# Tuning an antibody against a polyphosphate kinase N-terminal domain

The target is a bacterial protein containing a polyphosphate kinase N-terminal domain: MDTTSLSLDKIGKSTGSLMESPLINRELSWIEFNSRVLDEALDPSQPLLERLKFLAIFSTNLDEFFMVRVSGLREQLEANPMMLSPDGLTPVSQLKRISERLRQLTELQMRCLIRQVLPGLEEHGVHIIPYGKPQGKAERRAARIFQ

The starting binder is an antibody Fv: VH: QVQLVQSGAEVKKPGSSVKVSCKASGGTISSLNISWVRQAPGQGLEWMGWIALVLRDINYAQKFQGRVIITADESSNTAYMELNSLKSEDTAVYYCAKFQLVLHLPTLDLEREAFDIWGQGTMVTVSS VL: DIVLTQTPLSLPVSLGDQASISCRSSQSLLNSNGNNNLHWYLQKPGQSPKLLIYKASNRASGVPDRFSGSGSGTDFTLKISRVEAEDLGVYFCSQDTFYQPSTFGAGTKLELK

Folding the sequences together gives this model.
């Protein structure tokens, strides 16, 4: 969707406001930076292998984000729920915005994978082993995202 | 059932080239993944390279890089291996073999499986 | 390249014997999916190799249950519980790690004493 990248490039140019400090949310900025990885997978002019690689990179980056950053925010929510980020957001507000944006991006990721990349791979002789039992940490985290 | 039928035996002189064919039946070459493996008389198996059209990828063993060309022709349903600048030590039986690519969800790990179907082999003899 | 070391290179047997062939890999073949990318082939005289065991322990279609594979990581074993005449030939282990060249062991010739 929009607009966290706007906060990276355009914050700080308002006139007459004491709140013009260019403070950006690190977690939301990370999400928008990584949406550019997903954009490569969504490009149908890319070869199927490249699209698959970008889908995998996005999933790997998301796993790390959940393990480190989201986990840290959940701990902060329990310890000090009113502590503000430098850009003025509570842990609850950050988690809510993270959840909304990632829902949008993971829906795009899954639609690309299911409707375009997987059918193309099957047509070219790749066997698809669907989700069953998680076998490693990466699979367990991805399963929570994909269902 | 997929079957792989290779071209007949060849006798070649040093310095020349050979092109061995591997025709698929019971499946299309565009959906098959083909490796080339050779075996010198009385010796073990040596992988030469593979072609996987879905990956738009051709991969050569370093030993053969620059001498081997692996291709596929969808219209004739045939894979080819061409070996250039032949030497006497290139005397061997050359096999094509099919492998399956597997994609694991949700991790998106791509994996190669064992060679489940082999061609009958093509003897190439290099002698002066 | 991943080196596979087979032992023994020659295994003389009598029919009915139990036979055991070892394959050791220079690197772990256990992937992140929990599969070992180690396979066993039998090549009878004048024939192409035929797949016996895939992913260390799974019998290919049509392979008798007297053949079993075991091992994980770097050490693998193929066992034949009672050798029959049709089992004679050369056994190869192989690995097919996706981003590496396929490699084979040197082979173990199973032959009559």
């Amino acid at each position: 969707m929009d607009t966290t990248s706007l906060s990276l490039d355009k914050i700080g140019k308002s006139t007459g406001s004491l709140m013009e400090s260019p403070l950006i949310n690190r977690e939301l900025s990370w999400i928008e930076f990584n949406s550019r990885v997903l954009d490569e997978a969504l490009d149908p002019s890319q070869p199927l292998l490249e699209r698959l690689k970008f889908l995998a990179i996005f999933s790997t980056n998301l796993d790390e984000f959940f393990m480190v950053r989201v986990s840290g925010l959940r701990e902060q929510l329990e310890a000090n729920p009113m502590m503000l980020s430098p850009d003025g957001l509570t842990p609850v507000s950050q988690l809510k915005r993270i959840s909304e944006r990632l829902r949008q991006l993971t829906e795009l990721q899954m639609r690309c994978l299911i409707r375009q990349v997987l059918p193309g791979l099957e047509e070219h002789g790749v066997h698809i082993i669907p989700y069953g039992k998680p076998q490693g940490k990466a699979e367990r985290r991805a399963a929570r995202i994909f269902q | 059932q997929v079957q792989l039928v290779q071209s007949g035996a060849e006798v070649k002189k040093p310095g020349s080239s050979v092109k061995v064919s591997c025709k698929a039946s019971g499946g299309t070459i565009s959906s098959l993944n083909i490796s080339w493996v050779r075996q010198a008389p009385g010796q073990g198996l040596e992988w030469m390279g593979w072609i996987a059209l879905v990956l738009r990828d051709i991969n050569y063993a370093q030993k053969f890089q620059g001498r081997v060309i692996i291709t596929a022709d969808e219209s004739s349903n045939t894979a080819y291996m061409e070996l250039n600048s032949l030497k006497s030590e290139d005397t061997a039986v050359y096999y094509c073999a099919k492998f399956q690519l597997v994609l694991h969800l949700p991790t998106l790990d791509l994996e190669r499986e064992a060679f489940d179907i082999w061609g009958q082999g093509t003897m190439v003899t290099v002698s002066s | 390249d991943i080196v596979l070391t087979q032992t023994p290179l020659s295994l003389p047997v009598s029919l009915g014997d139990q036979a055991s062939i070892s394959c050791r890999s220079s690197q772990s073949l256990l992937n992140s999916n929990g599969n070992n990318n180690l396979h066993w082939y039998l090549q009878k005289p004048g024939q192409s190799p035929k797949l016996l065991i895939y992913k260390a322990s799974n019998r290919a279609s049509g392979v008798p249950d007297r053949f079993s594979g075991s091992g994980s990581g770097t050490d693998f074993t193929l066992k034949i519980s009672r050798v029959e005449a049709e089992d004679l030939g050369v056994y190869f282990c192989s690995q097919d790690t996706f981003y590496q060249p396929s490699t084979f062991g040197a082979g173990t010739k199973l032959e009559l004493k």

The site combines a target strand, V126 to I129, with nearby helices carrying L49, L52, A56, L118 and H124. The antibody's heavy CDR-H3 loop runs alongside the strand, forming backbone hydrogen bonds with H127 and I129, while CDR-H1 and CDR-H2 meet the region around H124 and P47.

Antibody residues are labelled heavy or light and numbered sequentially along each chain; all other residues are the target's. Each mutant is built on and compared with the reference, the best design up to that point. All structures and binding effects here come from computation and would need to be checked by experiment.

1. Heavy V102Y with light N33S leaves the modelled interface about as good as before, so the starting design remains the reference. The tyrosine keeps the valine's contact with target I129 and also reaches H127, while the light-chain serine gives up a marginal touch on Q135. Elsewhere, heavy N33 gains a hydrogen bond to the G125 backbone and heavy L105 loses P130. There seems to be room for a ring beside the strand, with no evident reward.

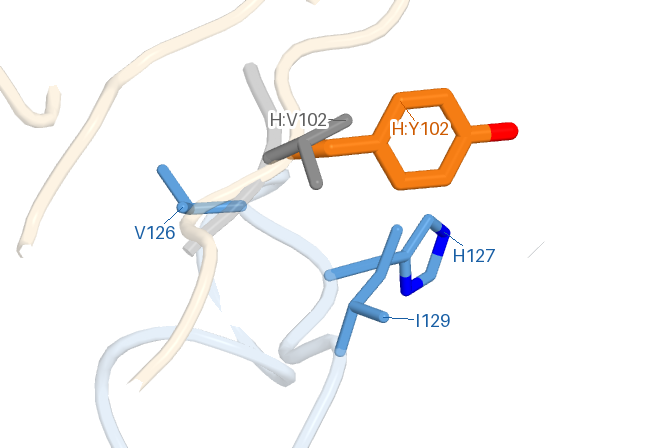
Heavy V102Y beside target V126, H127 and I129, with the old side chain gray, the new one orange and the target blue. Each close-up shows one of several predicted models, with close polar atoms joined by dashes; a bond that most other predictions lack is treated as absent in the text.

2. The pair heavy S31K and R56E is predicted to stabilize the complex. The lysine in CDR-H1 rests against target H124, as the serine did, and the glutamate in CDR-H2 only grazes P47, where the arginine lay more closely. The antibody also settles in a somewhat different position. Moving positive charge toward the acidic E123 could help, but no salt bridge appears in this model, and neither substitution can be credited alone. Both enter the reference.

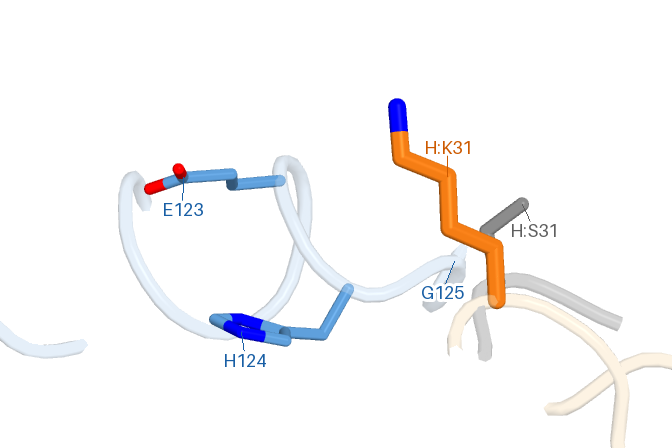
Heavy S31K with target E123, H124 and G125.

3. Combining heavy V54S, H104N and T107S with light Y99F is computed to be roughly neutral. Heavy S54 still meets target H124, heavy N104 brushes I129 as lightly as the histidine did, and heavy 107 has no lasting contact in either form. Light F99 picks up K53, and heavy L55 gains a contact with H124 as heavy K31 loses one. These look like minor exchanges around the rim, and none is kept.

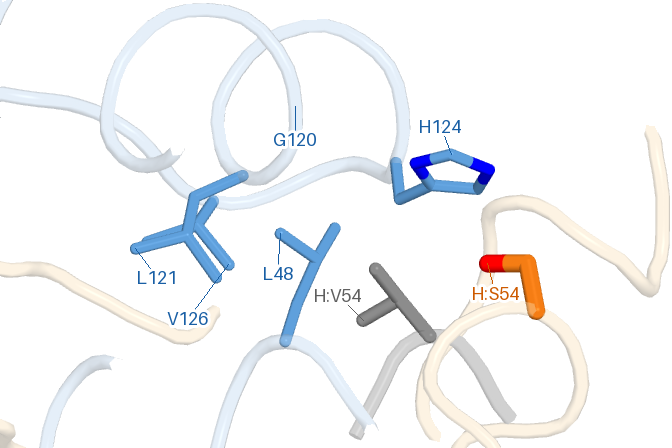
Heavy V54S near target L48, G120, L121, H124 and V126.

4. With heavy L103E and L108N, the modelled interface deteriorates sharply, and the antibody can no longer be placed reliably. In the reference, heavy L103 sits against target L52 and I128, and heavy L108 covers L52, L55, A56 and L113. Those partners are all nonpolar. A carboxylate and an amide would have to shed water with little to bond to in return, which probably explains the loss. The reference keeps both leucines.

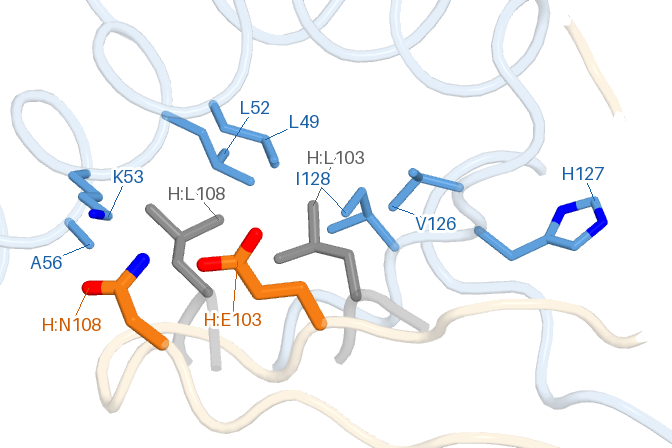
Heavy L103E and L108N with target L49, L52, K53, A56 and V126 to I128.

5. The set heavy N33D, L55R, E56I and L108I is computed to be strongly unfavorable and is discarded. No dependable complex emerges, so only the old contacts offer clues. Heavy N33 and E56 were marginal, near target G125 and P47, whereas heavy L55 leaned on L49 and heavy L108 on the patch around L52. A charged arginine beside L49 is one plausible cause, and isoleucine's branch near the backbone may fit the patch poorly, but the effects cannot be separated.

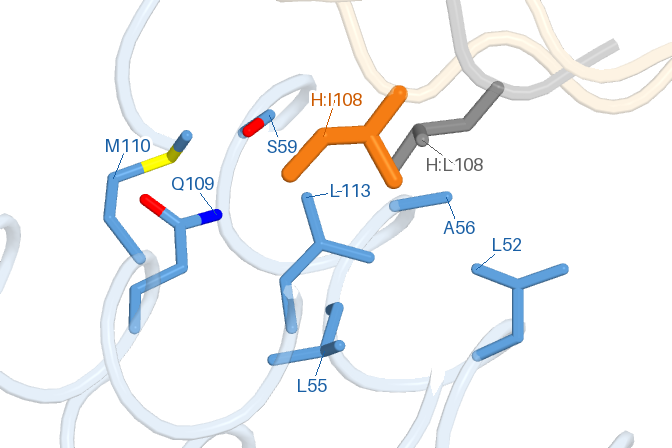
Heavy L108I among target L52, L55, A56, S59, Q109, M110 and L113.

6. When heavy Q100D, H104W and P106E are combined with light N37S, the modelled interface improves greatly. Heavy D100 lies against target G125 and H127 and hydrogen-bonds to H127, replacing the glutamine's bond to the G125 backbone. Heavy W104 lays a broad ring on I129, which the histidine hardly reached. Heavy E106 trades the proline's contact with Y131 for slight ones with A142 and I145, and light 37 stays off the target. As the antibody repositions, heavy K31 forms a salt bridge with E123 and heavy L101 adds a backbone bond to G125, though heavy L105 loses its backbone bond to Y131 and heavy L108 leaves L55 and A56. A closer fit along the strand may account for the gain, which belongs to the set as a whole. This mutant becomes the reference.

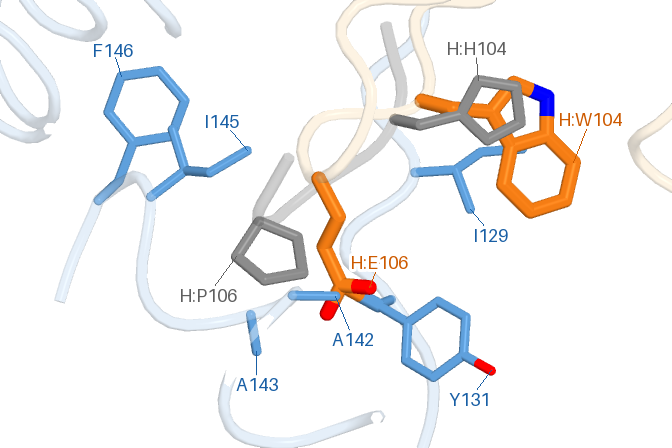
Heavy P106E and H104W with target I129, Y131, A142, A143, I145 and F146.

7. Heavy V102L, L103H, L105E and E106Y together are predicted to destabilize the complex severely, leaving no trustworthy binding geometry. Heavy V102 had touched target I129, and heavy E106 had only skimmed the helix at A142. The likelier trouble lies with the leucines: heavy L103 met L52 and I128, and heavy L105 nestled among L118, I128, P130 and F146. Histidine and glutamate are poor chemical matches for such oily surroundings. The reference stands.

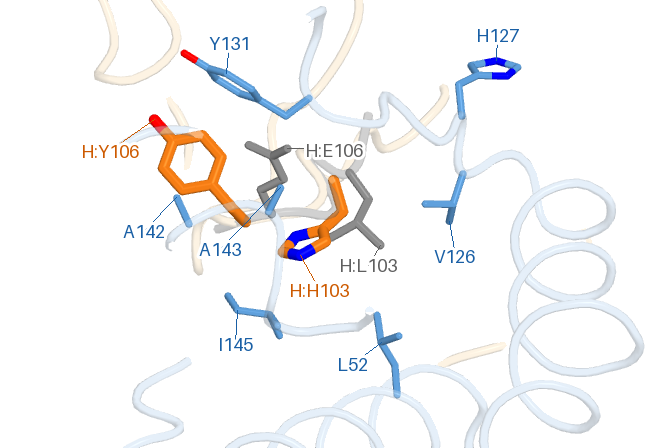
Heavy E106Y and L103H, laid onto the earlier design's pose, with target L52, V126, H127, Y131, A142, A143 and I145.

8. On its own, heavy L108T is computed to be unfavorable. The leucine reaches target L52, while the shorter, more polar threonine makes no persistent contact. Because nothing else is substituted, this suggests that even the leucine's reduced footprint is worth having, and it stays.

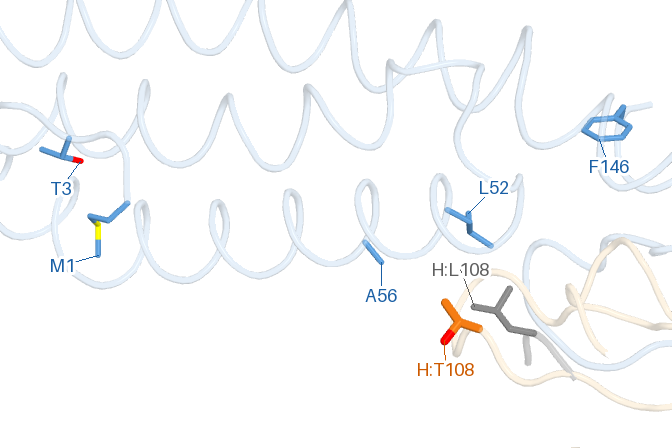
Heavy L108T with target M1, T3, L52, A56 and F146.

9. The mutant heavy L105M and L108W is predicted to destabilize the complex. The methionine keeps the backbone bond to target I129 and most of the leucine's neighbors, exchanging F146 for L113. The tryptophan spreads from L52 across L55, A56, S59 and L113. However, the antibody moves: heavy L55 gains L49, but heavy K31 loses H124 and its E123 salt bridge, and heavy E56 leaves P47. Extra bulk in one place apparently costs contacts in another, and neither substitution is retained.

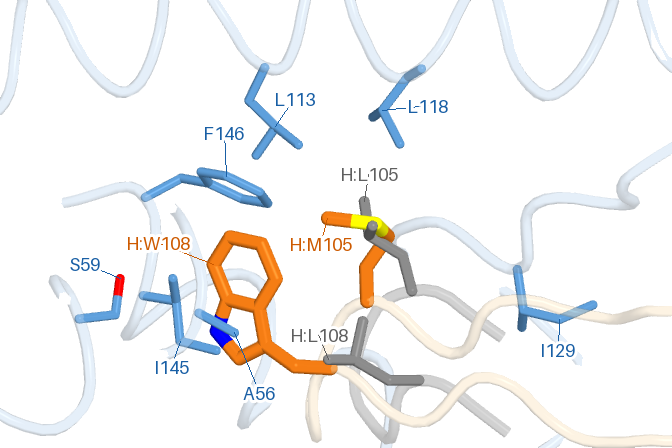
Heavy L105M and L108W with target A56, S59, L113, L118, I129, I145 and F146.

10. Heavy L55F alone makes the modelled interface deteriorate markedly. The CDR-H2 leucine is only just in reach of target L49, and the phenylalanine makes fuller contact with it. That would ordinarily look helpful, so the contacts do not explain this result. Leucine remains in the reference.

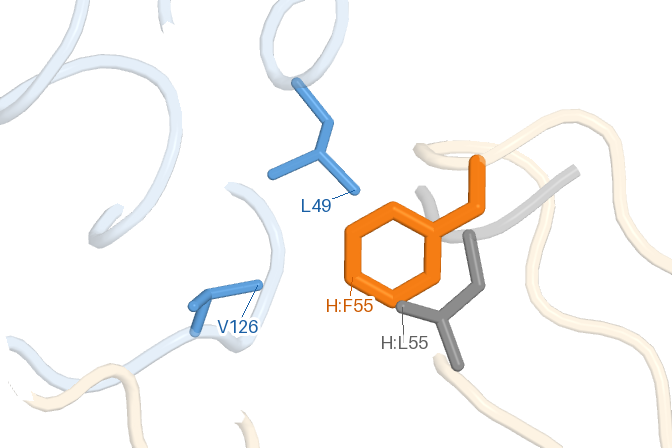
Heavy L55F beside target L49 and V126.

11. The single substitution heavy L103T is computed to be highly unfavorable and is dropped. Backbone bonds to target H127 and I129 survive, but the threonine touches V126 in place of L52 and I128. Heavy L105 also loses L118, while heavy L110 picks up L49. Strand pairing thus appears insufficient without a nonpolar side chain that bridges from the strand to the helix.

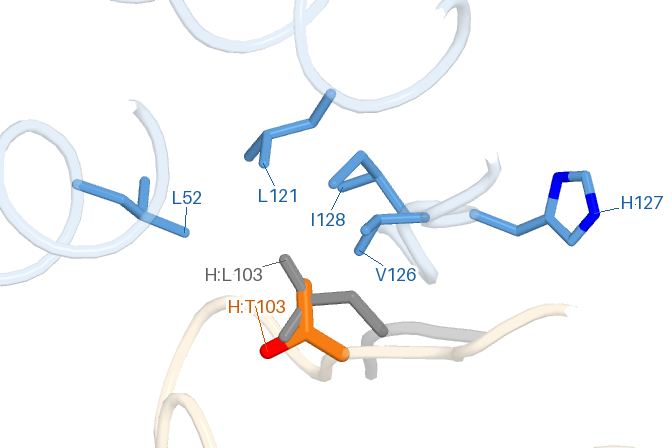
Heavy L103T with target L52, L121, V126, H127 and I128.

12. A large destabilization is predicted for heavy L101D, which yields no credible docked structure. The leucine rests on target V126 while its backbone bonds to G125 and H127. Aspartate would put a charge against that valine, and it is also a poor strand former, so it may upset both the packing and the pairing. The reference is unchanged.

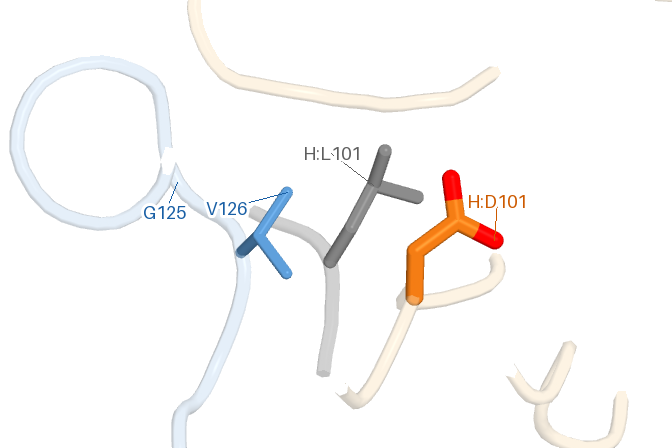
Heavy L101D next to target G125 and V126.

13. Under heavy K31S, E56G, D100I and E106G, the modelled interface deteriorates badly. Heavy S31 makes a backbone bond to target G125 but lacks the E123 salt bridge. Heavy G56 loses P47, heavy I100 cannot make the aspartate's hydrogen bond to H127, and heavy G106 merely brushes Y131. New contacts from heavy N33 to G125 and heavy L55 to L49 do not compensate. Lost polar interactions and more flexible loops may both contribute, and the mutant is set aside.

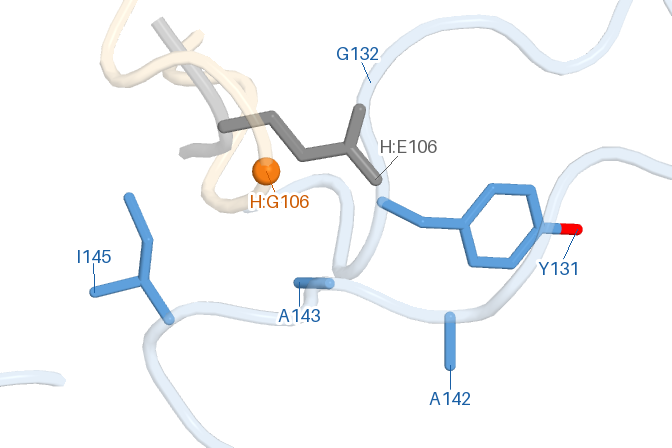
Heavy E106G with target Y131, G132, A142, A143 and I145.

14. The combination heavy V102I, L103W, L105P and L108K is predicted to destabilize the complex drastically, and its placement on the target is uncertain. Proline lacks the amide hydrogen that backbone pairing can require, and here it replaces a residue bonded to target I129. Tryptophan may overfill the space by L52 and I128, and lysine brings charge toward L52. Any of these could outweigh the conservative change at heavy 102, beside I129. None is adopted.

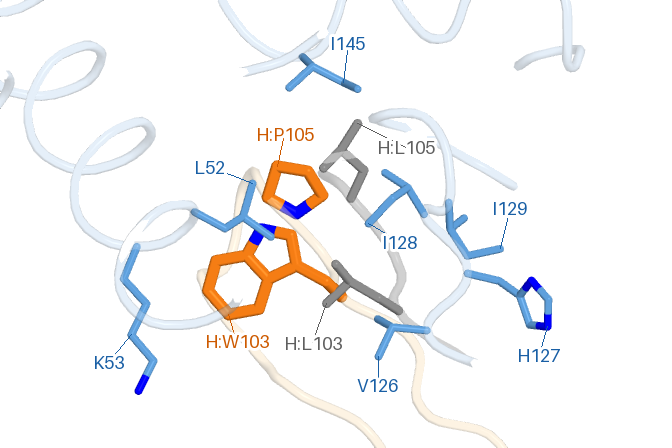
Heavy L103W and L105P with target L52, K53, V126 to I129 and I145.

15. For heavy N33H, V102T, L105W and E106H, the computed effect is strongly unfavorable. Locally the fit looks reasonable: heavy H33 bonds to the target's G125 backbone, heavy T102 keeps I129, heavy H106 meets I145, and heavy W105 swaps F146 for Y131. Yet the antibody sits differently. Heavy L55 gains L49 and heavy L108 regains L55 and A56, while the heavy K31 salt bridge and the heavy E56 contact with P47 disappear. As in mutant 9, a bulkier CDR-H3 may be levering the other loops away. The reference holds.

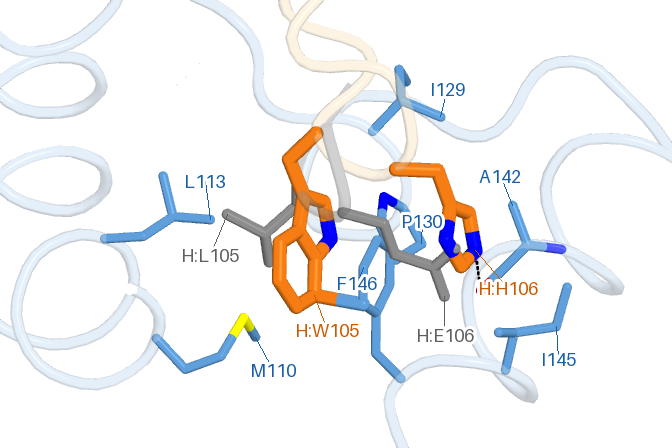
Heavy L105W and E106H, with the old binder laid onto the new pose, near target M110, L113, I129, P130, A142, I145 and F146.

16. With heavy L53P, the modelled interface improves. Neither leucine nor proline at this CDR-H2 position makes a sustained contact with the target, so any benefit is presumably indirect. Proline restricts the backbone and might hold neighboring heavy V54 in a useful position. The substitution joins the reference.

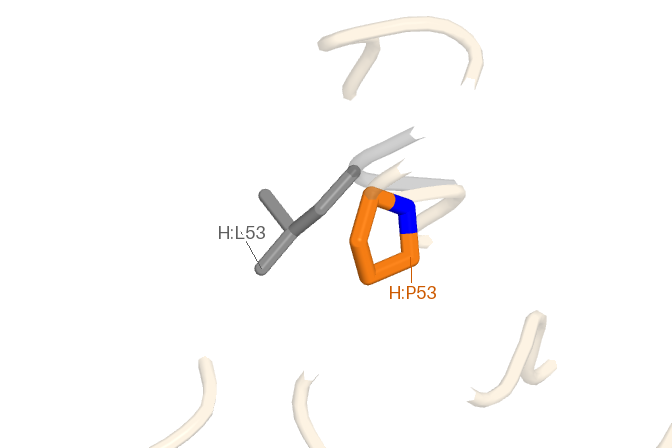
Heavy L53P, with no target residue close enough to be drawn.

17. Heavy K31L, L55F, L101I and V102L are together predicted to destabilize the complex. Heavy I101 preserves the backbone bonds and the contact with target V126, heavy L102 extends from I129 to H127, and heavy F55 again meets L49. Heavy N33 adds a bond to the H124 backbone, and heavy L103 reaches V126. Heavy L31 touches E123 and H124 but cannot form a salt bridge. That loss is a plausible cause, as is the phenylalanine that fared poorly alone. The mutant is not kept.

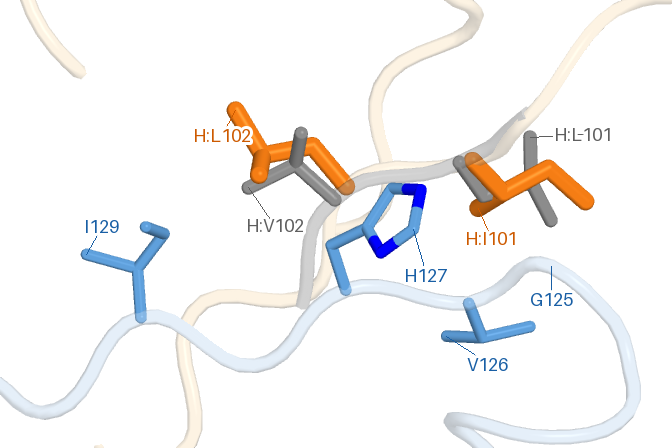
Heavy L101I and V102L with target G125, V126, H127 and I129.

The best design overall is mutant 16, which carries heavy S31K, L53P, R56E, Q100D, H104W and P106E, plus light N37S: VH: QVQLVQSGAEVKKPGSSVKVSCKASGGTISKLNISWVRQAPGQGLEWMGWIAPVLEDINYAQKFQGRVIITADESSNTAYMELNSLKSEDTAVYYCAKFDLVLWLETLDLEREAFDIWGQGTMVTVSS VL: DIVLTQTPLSLPVSLGDQASISCRSSQSLLNSNGNNSLHWYLQKPGQSPKLLIYKASNRASGVPDRFSGSGSGTDFTLKISRVEAEDLGVYFCSQDTFYQPSTFGAGTKLELK

It is predicted to form a much more favorable complex than the starting antibody, and its interface is modelled with confidence. In this structure, heavy E106 also lies against target Y131 and I145 and forms a salt bridge with R141.

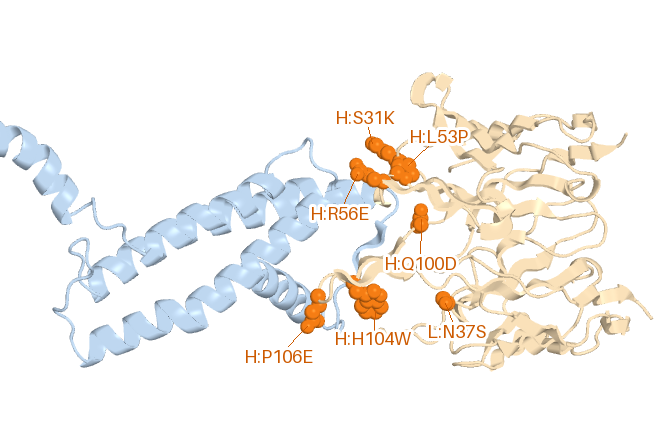
The whole final complex, with the target pale blue, the binder pale orange and side chains that differ from the start as orange spheres.

For this target, the predictions favor a heavy CDR-H3 that pairs its backbone with G125, H127 and I129 and presents medium-sized nonpolar side chains to the surrounding surface. Leucine suits heavy 101 against V126, heavy 103 against L52 and I128, heavy 105 against L118, I128 and F146, and heavy 108 against L52. The evidence is most direct at heavy 101, 103 and 108, where single polar replacements are computed to be unfavorable.

Around that core, the favored design places heavy K31 by E123, heavy D100 by H127, heavy W104 over I129 and heavy E106 by R141, although these arrive in groups and their separate worth is unknown. Proline at heavy 53 helps in the models without touching the target, and heavy 102 appears comparatively tolerant. The predictions argue against charged or small polar residues at the core leucines, proline within the paired strand, phenylalanine at heavy 55, and added bulk at heavy 105 or 108 that comes at the expense of the E123 salt bridge.